The surface this antibody Fv covers on its target, an ADF-H domain-containing protein from rosids, is a pair of strands and the loop joining them, with a helix end and other loops alongside.

Target: MAVHDECKLKFLELKAKRNHRFIVFKIDEKIQQVTVERVGSPQESYEDFTKSLPADECRYAVFDFDFTTSENVQKSKIFFIAWYV

Starting design: VH: EVQLVESGGGLVKPGGSLRLSCAASGFTFSSAIINWVRQAPGKGLEWVGRINRKSKNYPTDYAAPVKGRFTISRDDSKNTLYLQMNSLKSEDTAVYYCTTLLKDYRSGYYYWYWGQGTLVTVSS VL: QSVLTQPPSVSGAPGQRVTISCTGSSSNSVAGYSVYWYQQLPGTAPKLIIYGNNRRLSGVPDRFSASKSGPSASLAITGLQAEDEADYYCQSHDDNNPVVLVFGTGTKVTVL

Co-folded model of the target and the binder:
Amino acid sequence: MAVHDECKLKFLELKAKRNHRFIVFKIDEKIQQVTVERVGSPQESYEDFTKSLPADECRYAVFDFDFTTSENVQKSKIFFIAWYV
Amino acid sequence: EVQLVESGGGLVKPGGSLRLSCAASGFTFSSAIINWVRQAPGKGLEWVGRINRKSKNYPTDYAAPVKGRFTISRDDSKNTLYLQMNSLKSEDTAVYYCTTLLKDYRSGYYYWYWGQGTLVTVSS
Amino acid sequence: QSVLTQPPSVSGAPGQRVTISCTGSSSNSVAGYSVYWYQQLPGTAPKLIIYGNNRRLSGVPDRFSASKSGPSASLAITGLQAEDEADYYCQSHDDNNPVVLVFGTGTKVTVL
Repeated sequence: MAVHDECKLKFLELKAKRNHRFIVFKIDEKIQQVTVERVGSPQESYEDFTKSLPADECRYAVFDFDFTTSENVQKSKIFFIAWYV
Repeated sequence: EVQLVESGGGLVKPGGSLRLSCAASGFTFSSAIINWVRQAPGKGLEWVGRINRKSKNYPTDYAAPVKGRFTISRDDSKNTLYLQMNSLKSEDTAVYYCTTLLKDYRSGYYYWYWGQGTLVTVSS
Repeated sequence: QSVLTQPPSVSGAPGQRVTISCTGSSSNSVAGYSVYWYQQLPGTAPKLIIYGNNRRLSGVPDRFSASKSGPSASLAITGLQAEDEADYYCQSHDDNNPVVLVFGTGTKVTVL
């Protein structure tokens, strides 16, 4: 299964620049490749992300989560998400 | 509504002392970590120190330039933060702000909330 | 105490785009911790406009945006308006002691 170049570019942008809240990836069976289905803006929430996922299909995603420590230190981390039916 | 109001600023001679207050409302004060930040006239913002929450038994942290001269304390029964400044120097001249990071329950995100500041002038 | 470096000033005509960089020193970086941006009008407290690297506070116009690239962060103002004339500061945490708040040196935005 190949990965379309846009997937690598969008992930590297997110990793380096934190310019997207999330990226949803889909397997396009016609071309046998993983493709970018959706890119979430920084203003979108986790709820916006989950509502956009299909109930009966699998997806992969990366999501940039905000965390606050017990010492009031704020970080963000990028998580890989596998959505299974 | 979250509010932070600083008071106690004024003119003081080098070597003198001054005590600032920060009155808080609109949040659970005892659960908050509160910072002092200062801004010299025409200059940028500089962190001064902080005091931790009640559940941690109130540990403090200070910036190097003020360590040993400034003391941060709080009275949770009065929702008030204090900054005791001793052995004041001309470089301590600044507007002093209190600020805290609080969760906004509507959005679920954490924002920095600031008071309006109180001016301390250290001049001979 | 570490600081984040910003250009002292930037300027643009109404309707133009300006950008403000925010870069850590060799011993300090924005890469590990979230970045906040403040607008400060003369004689007033800093006003939070961006939190969590790139999220706008409610009521902040969408012509304000922010990004982060390695040790650097950036604030952009598009469609520049007269009311955008102010001082702007970035803020993060110190890499060595994250309880310490680190502020940018400040940038005056002038609208021509």

The heavy chain grips the target's loop at Glu71 and Asn72, while the light chain lies along Val73 to Lys75 and reaches Arg21, Gln43 and Asp66. Numbering is sequential along each chain, and numbered residues without a heavy-chain or light-chain label belong to the target. The structures and binding effects, however plausible, are computed rather than measured. Each round starts from the best design so far, the baseline.

Given aspartate in place of light-chain Asn54, the first variant is expected to fall far short of the baseline. The asparagine, in CDR-L2, hydrogen-bonds to the target's Arg21 and Arg18 backbone, and also meets Pro42 and Gln43. An acid might seem to suit those arginines, but the variant cannot be placed reliably on the target, so its contacts offer no explanation.

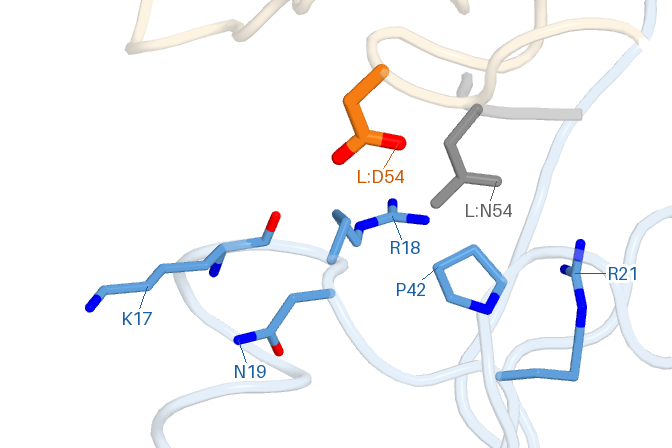
Aspartate in place of light-chain Asn54 near Arg18, Arg21 and Pro42, with the old side chain gray, the new one orange and target residues blue. The close-ups each come from a single predicted structure, whose polar contacts are dashed; only those that persist from model to model count as bonds in the text.

The variant with serine in place of light-chain Tyr36 is a stronger predicted binder than the baseline. The tyrosine packs against and hydrogen-bonds to the target's Gln74, which serine hardly reaches. However, heavy-chain Trp112 now bonds to Gln74, light-chain Ser34 to the Lys75 backbone, and light-chain Arg55 to the Glu44 backbone. Removing the ring probably lets its neighbours settle closer. This becomes the baseline.

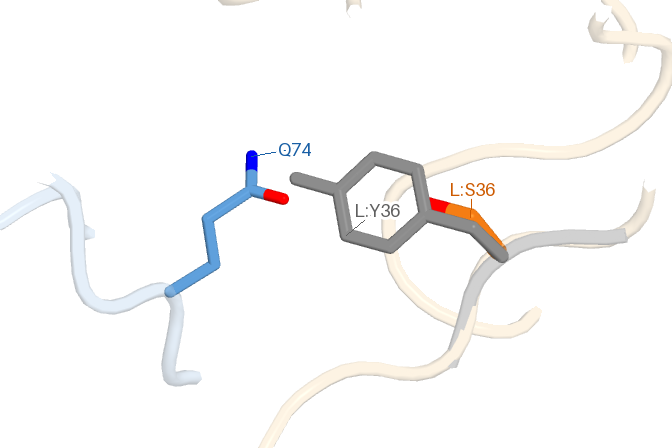
Serine in place of light-chain Tyr36, beside target Gln74.

Carrying serine in place of heavy-chain Leu101 and tyrosine in place of light-chain Arg55, the Fv is predicted to bind worse. The leucine's packing on Asn72 and Gln74 mostly disappears. Tyrosine only grazes the target, giving up the arginine's salt bridge to Asp66 and its bonds to the Pro42 and Glu44 backbones. Either loss could be responsible.

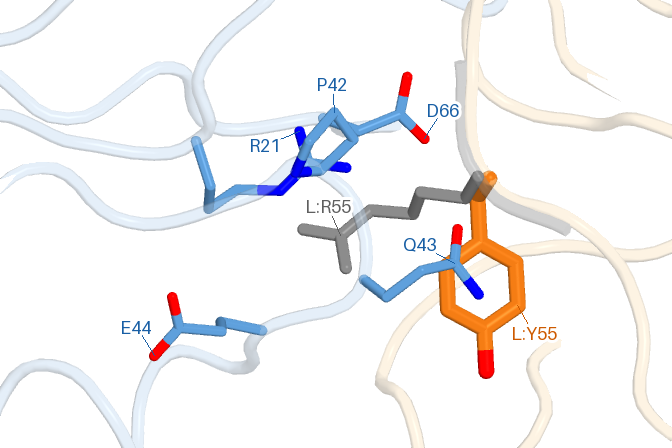
Tyrosine in place of light-chain Arg55, with target Arg21, Pro42, Gln43, Glu44 and Asp66.

Given aspartate in place of light-chain Arg55 and tyrosine in place of light-chain Arg56, binding is expected to drop far below the baseline. The Asp66 salt bridge goes, both positions largely let go of the Gln43 loop, and light-chain Asn54 loses bonds too. An acid may be unwelcome near Glu44 and Asp66, though this pair cannot separate the changes.

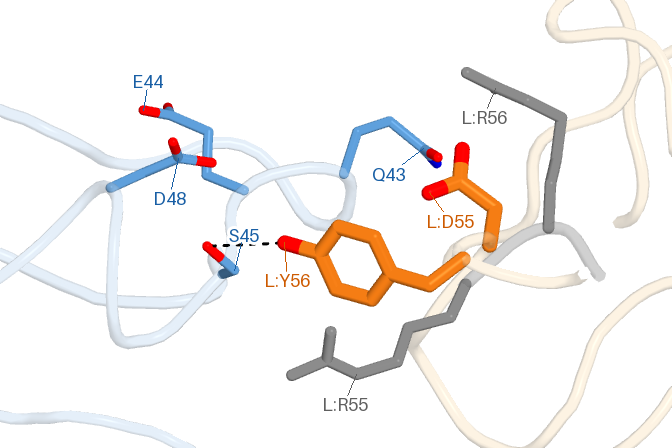
Aspartate and tyrosine in place of light-chain Arg55 and Arg56 near target Gln43, Glu44, Ser45 and Asp48, with the old binder laid onto the new pose.

With glycine in place of heavy-chain Arg50 and lysine in place of heavy-chain Tyr110, the variant is a far weaker predicted binder. The arginine holds the target's Glu71 by a salt bridge and a bond to its backbone, and the tyrosine rests on Thr68. No dependable arrangement emerges for the variant, so blaming the lost charge pair is only a reasonable guess.

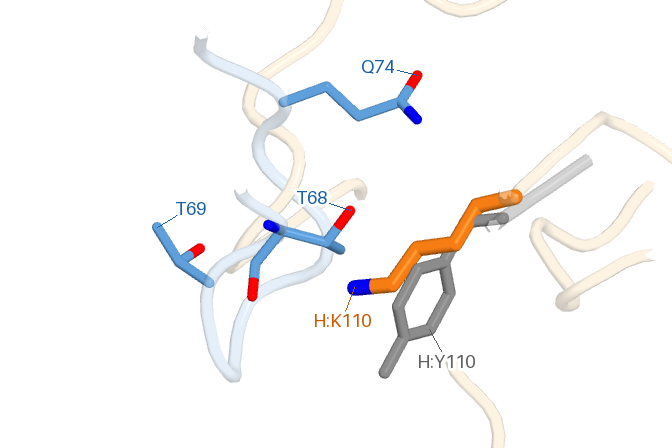
Lysine in place of heavy-chain Tyr110 near target Thr68, Thr69 and Gln74, with the variant laid onto the earlier pose.

Carrying tyrosine in place of heavy-chain Leu101 and threonine in place of light-chain Asn54, the Fv binds worse in the prediction. The ring keeps contact with Gln74 but trades Asn72 for Thr68. Threonine retains Pro42 and Gln43 while losing the hydrogen bonds to Arg18 and Arg21. Both replacements of the leucine give up packing on Asn72, but neither is tested alone.

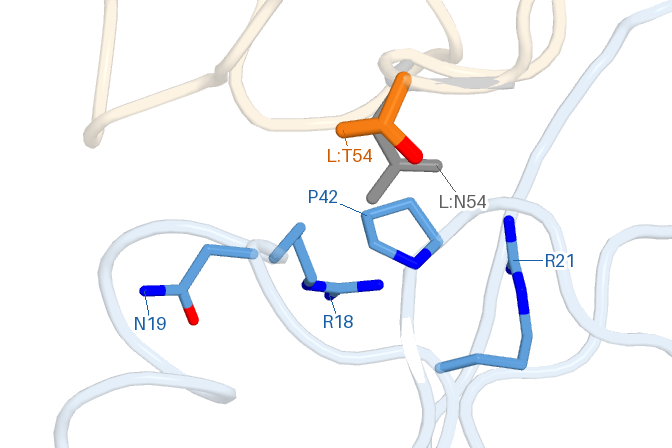
Threonine in place of light-chain Asn54, with target Arg18, Asn19, Arg21 and Pro42.

Given glycine in place of light-chain Ser34, the variant is expected to trail the baseline by a wide margin. The backbone-to-backbone bond with Gln74 survives, but the packing on that residue and the bond to Lys75 vanish. Glycine leaves a gap and adds flexibility, which probably loosens CDR-L1 against the target's strand.

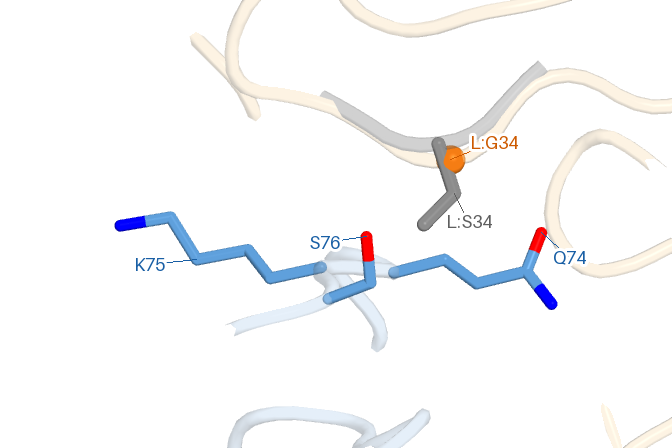
Glycine in place of light-chain Ser34, beside target Gln74, Lys75 and Ser76.

The variant with alanine in place of light-chain Pro98 is computed to be a weaker binder. Both residues pack on Val73, yet light-chain His93 loses its packing on Gln74 and light-chain Arg55 its bond to Glu44. Proline's rigid ring may matter for holding CDR-L3 in shape.

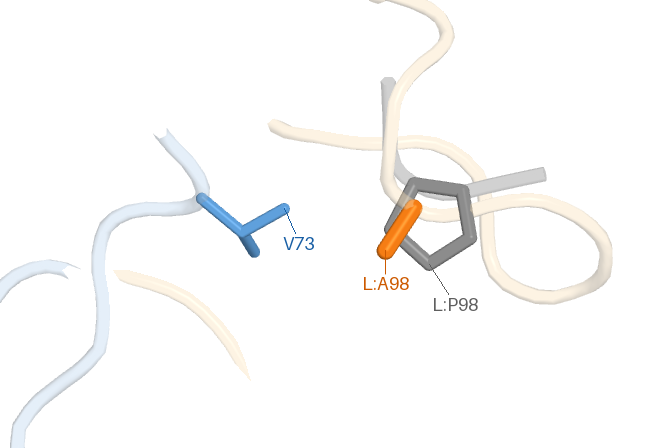
Alanine in place of light-chain Pro98, against target Val73.

Carrying histidine in place of heavy-chain Tyr110 and asparagine in place of light-chain Arg56, the Fv is predicted to bind much like the baseline. Histidine still packs on Thr68, asparagine keeps the contacts with Gln43, and each adds a hydrogen bond to its partner. Such bonds may merely replace ones made to water. The baseline stays.

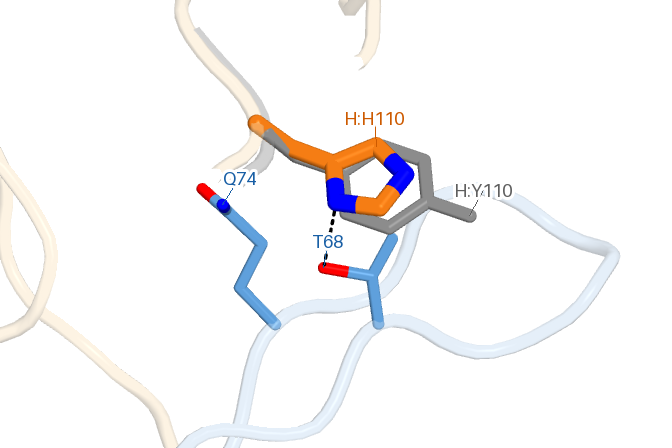
Histidine in place of heavy-chain Tyr110, with target Thr68 and Gln74.

Given isoleucine in place of light-chain Ser34 and lysine in place of light-chain Asn54, the variant is expected to fall short. Isoleucine packs on Asp66 and Gln74 but drops the bond to Lys75. Lysine bonds to the Pro42 backbone, gives up the bonds to Arg18 and Arg21, and brings a positive charge close to Arg21, where repulsion is likely.

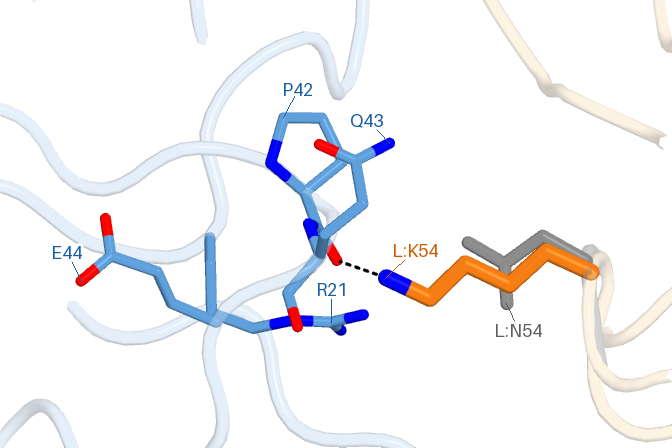
Lysine in place of light-chain Asn54 near target Arg21, Pro42, Gln43 and Glu44, with the old binder laid onto the new pose.

With asparagine in place of heavy-chain Tyr109 and tyrosine in place of light-chain Arg56, the variant is a roughly equivalent predicted binder and is not kept. The old tyrosine only brushes Glu44, Ser45 and Asp66, and asparagine makes no lasting contact. The new tyrosine still packs on Gln43, without the backbone bond. Its tolerance here suggests that aspartate at light-chain 55 drove the earlier pair's decline.

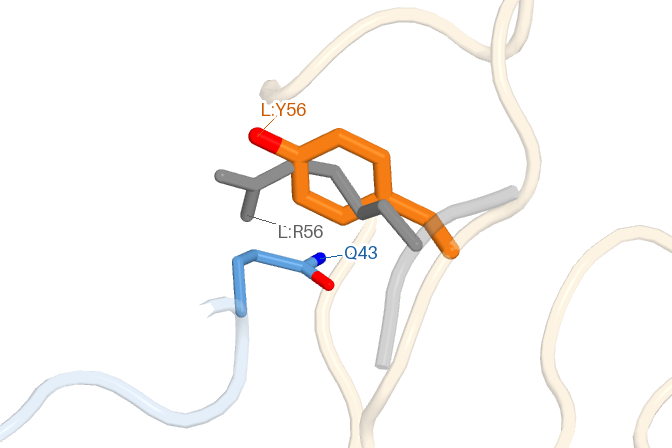
Tyrosine in place of light-chain Arg56, beside target Gln43.

Carrying only isoleucine in place of light-chain Ser34, the Fv is modelled to bind like the baseline, which stands. Isoleucine keeps the backbone bond to Gln74 and packs on Asp66, Gln74 and Lys75, apparently offsetting serine's lost hydrogen bond. That points to lysine at light-chain 54 as the liability when the two are combined.

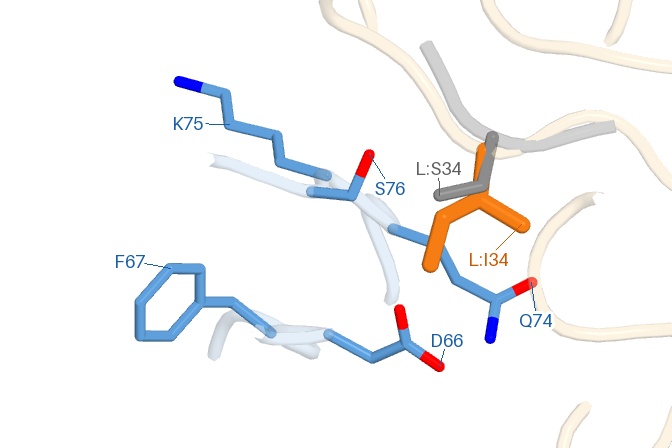
Isoleucine in place of light-chain Ser34, with target Asp66, Gln74, Lys75 and Ser76.

Given valine in place of heavy-chain Tyr109 and serine in place of light-chain Asn54, the variant is expected to surpass the baseline. Valine has no stable target contact. Serine keeps the Arg18 backbone bond and the Pro42 packing, but loses Arg21 and Gln43. Unlike threonine and lysine, it preserves the link to Arg18, yet the contacts do not really explain the gain or assign it to either change. Both are carried forward.

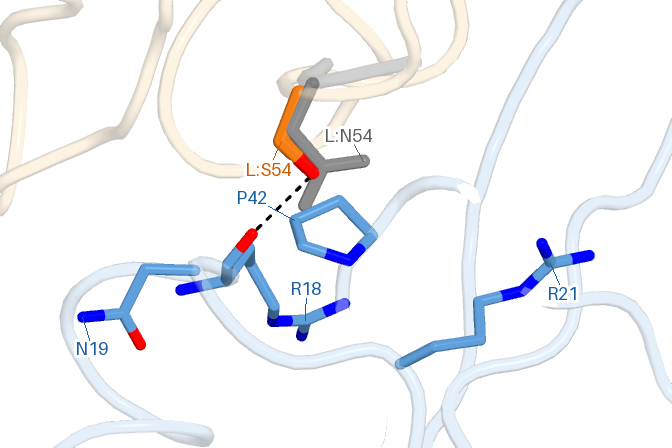
Serine in place of light-chain Asn54, with target Arg18, Asn19, Arg21 and Pro42.

The variant with lysine in place of light-chain Ser34 and tyrosine in place of light-chain His93 is a stronger predicted binder. Lysine keeps the backbone bond to Gln74, lies along Gln74 to Ser76, bonds to Ser76 and forms a salt bridge with Asp66. Tyrosine retains histidine's hold on Val73 and the Gln74 backbone, adding packing and a bond to the Gln74 side chain. Light-chain Ser29 and Val30 now engage the helix end at Ala16 and Lys17, while CDR-L2 loses contacts. The pair shares the credit and becomes the baseline.

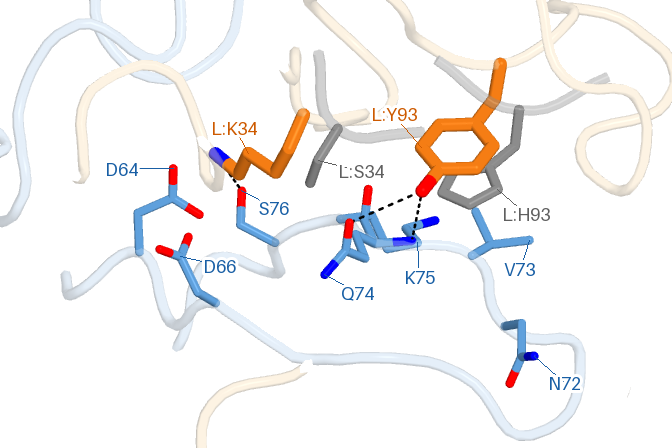
Lysine and tyrosine in place of light-chain Ser34 and His93, with target Asp64, Asp66 and Asn72 to Ser76.

Carrying tyrosine in place of light-chain Lys34, the Fv is predicted to bind far worse. Tyrosine packs on and hydrogen-bonds to Asp66, but the salt bridge, the contacts with Lys75 and Ser76, and the hold on the helix end all go. A neutral, rigid ring seems a poor substitute for a flexible chain with a charged tip.

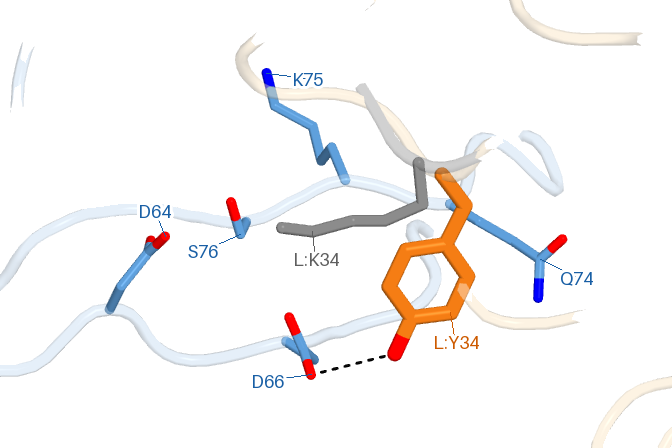
Tyrosine in place of light-chain Lys34, with target Asp64, Asp66 and Gln74 to Ser76.

Given valine in place of heavy-chain Ile33, binding is expected to fall far below the baseline. Shorter by one carbon, valine still meets Asn72 but no longer packs on Glu71. Light-chain Tyr93 also loses its bond to the Gln74 side chain, and light-chain Arg55 regains its Asp66 salt bridge. The fit against the target's loop is presumably exacting, with small shifts felt across both chains.

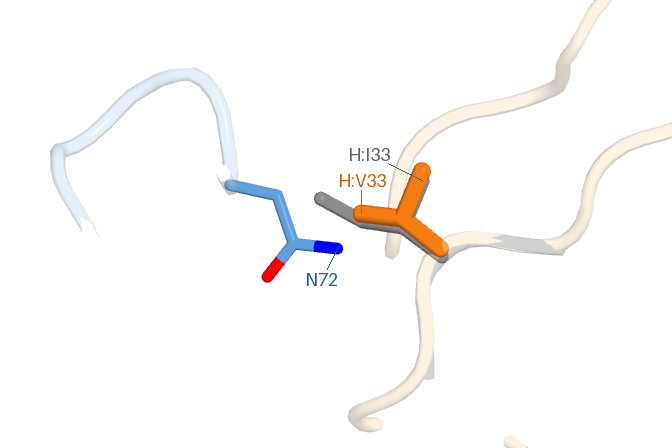
Valine in place of heavy-chain Ile33 near target Asn72, with the old binder laid onto the new pose.

The variant with tryptophan in place of light-chain Tyr93 is a weaker predicted binder. Tryptophan still packs on Val73 and Gln74 but loses the hydrogen bonds to Gln74, and the helix contacts disappear despite new heavy-chain bonds to Asn72. The position appears to need a well-placed polar group as well as a ring.

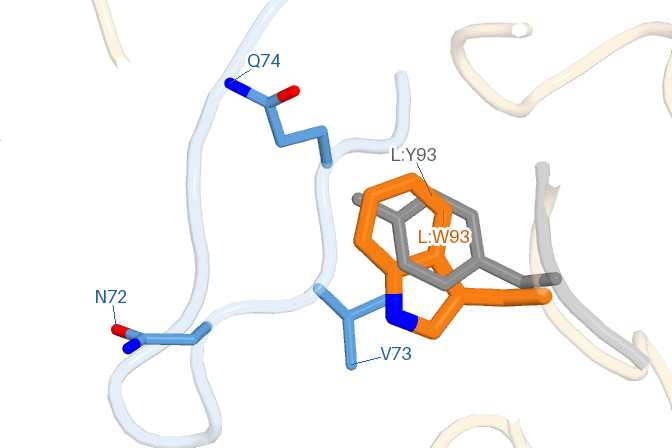
Tryptophan in place of light-chain Tyr93, with target Asn72, Val73 and Gln74.

The best design overall therefore carries heavy-chain Val109 and light-chain Lys34, Ser36, Ser54 and Tyr93. It is predicted to bind far better than the start, with a confidently modelled interface.

Final design: VH: EVQLVESGGGLVKPGGSLRLSCAASGFTFSSAIINWVRQAPGKGLEWVGRINRKSKNYPTDYAAPVKGRFTISRDDSKNTLYLQMNSLKSEDTAVYYCTTLLKDYRSGVYYWYWGQGTLVTVSS VL: QSVLTQPPSVSGAPGQRVTISCTGSSSNSVAGYKVSWYQQLPGTAPKLIIYGNSRRLSGVPDRFSASKSGPSASLAITGLQAEDEADYYCQSYDDNNPVVLVFGTGTKVTVL

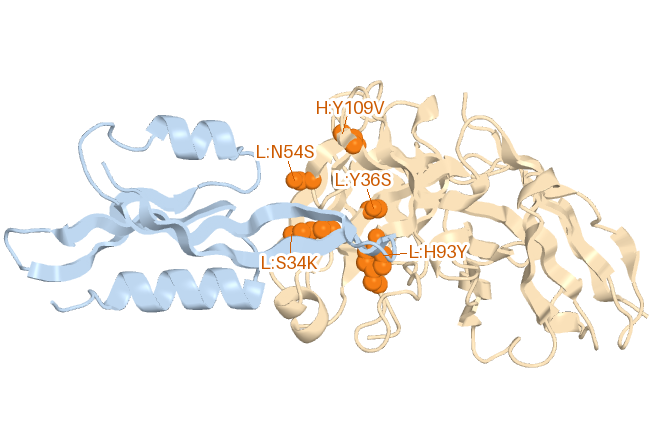
The final complex, with the target pale blue, the binder pale orange and side chains that differ from the start as orange spheres.

The predictions favor a binder built around the target's Glu71 to Ser76 stretch. At the loop, they favor heavy-chain Ile33 for close packing, and probably heavy-chain Arg50 to pair with Glu71 and heavy-chain Leu101 to cover Asn72. Along the strand, they favor light-chain Lys34 reaching Asp66, light-chain Tyr93 bonding to Gln74, rigid light-chain Pro98 on Val73, and a small side chain at light-chain 36. Serine suits light-chain 54, and arginine remains the safest choice at light-chain 55, while light-chain 56 and heavy-chain 109 and 110 appear more forgiving. They disfavor glycine or tyrosine at light-chain 34, either charge at light-chain 54, an acid at light-chain 55, tryptophan at light-chain 93, and trimming heavy-chain Ile33.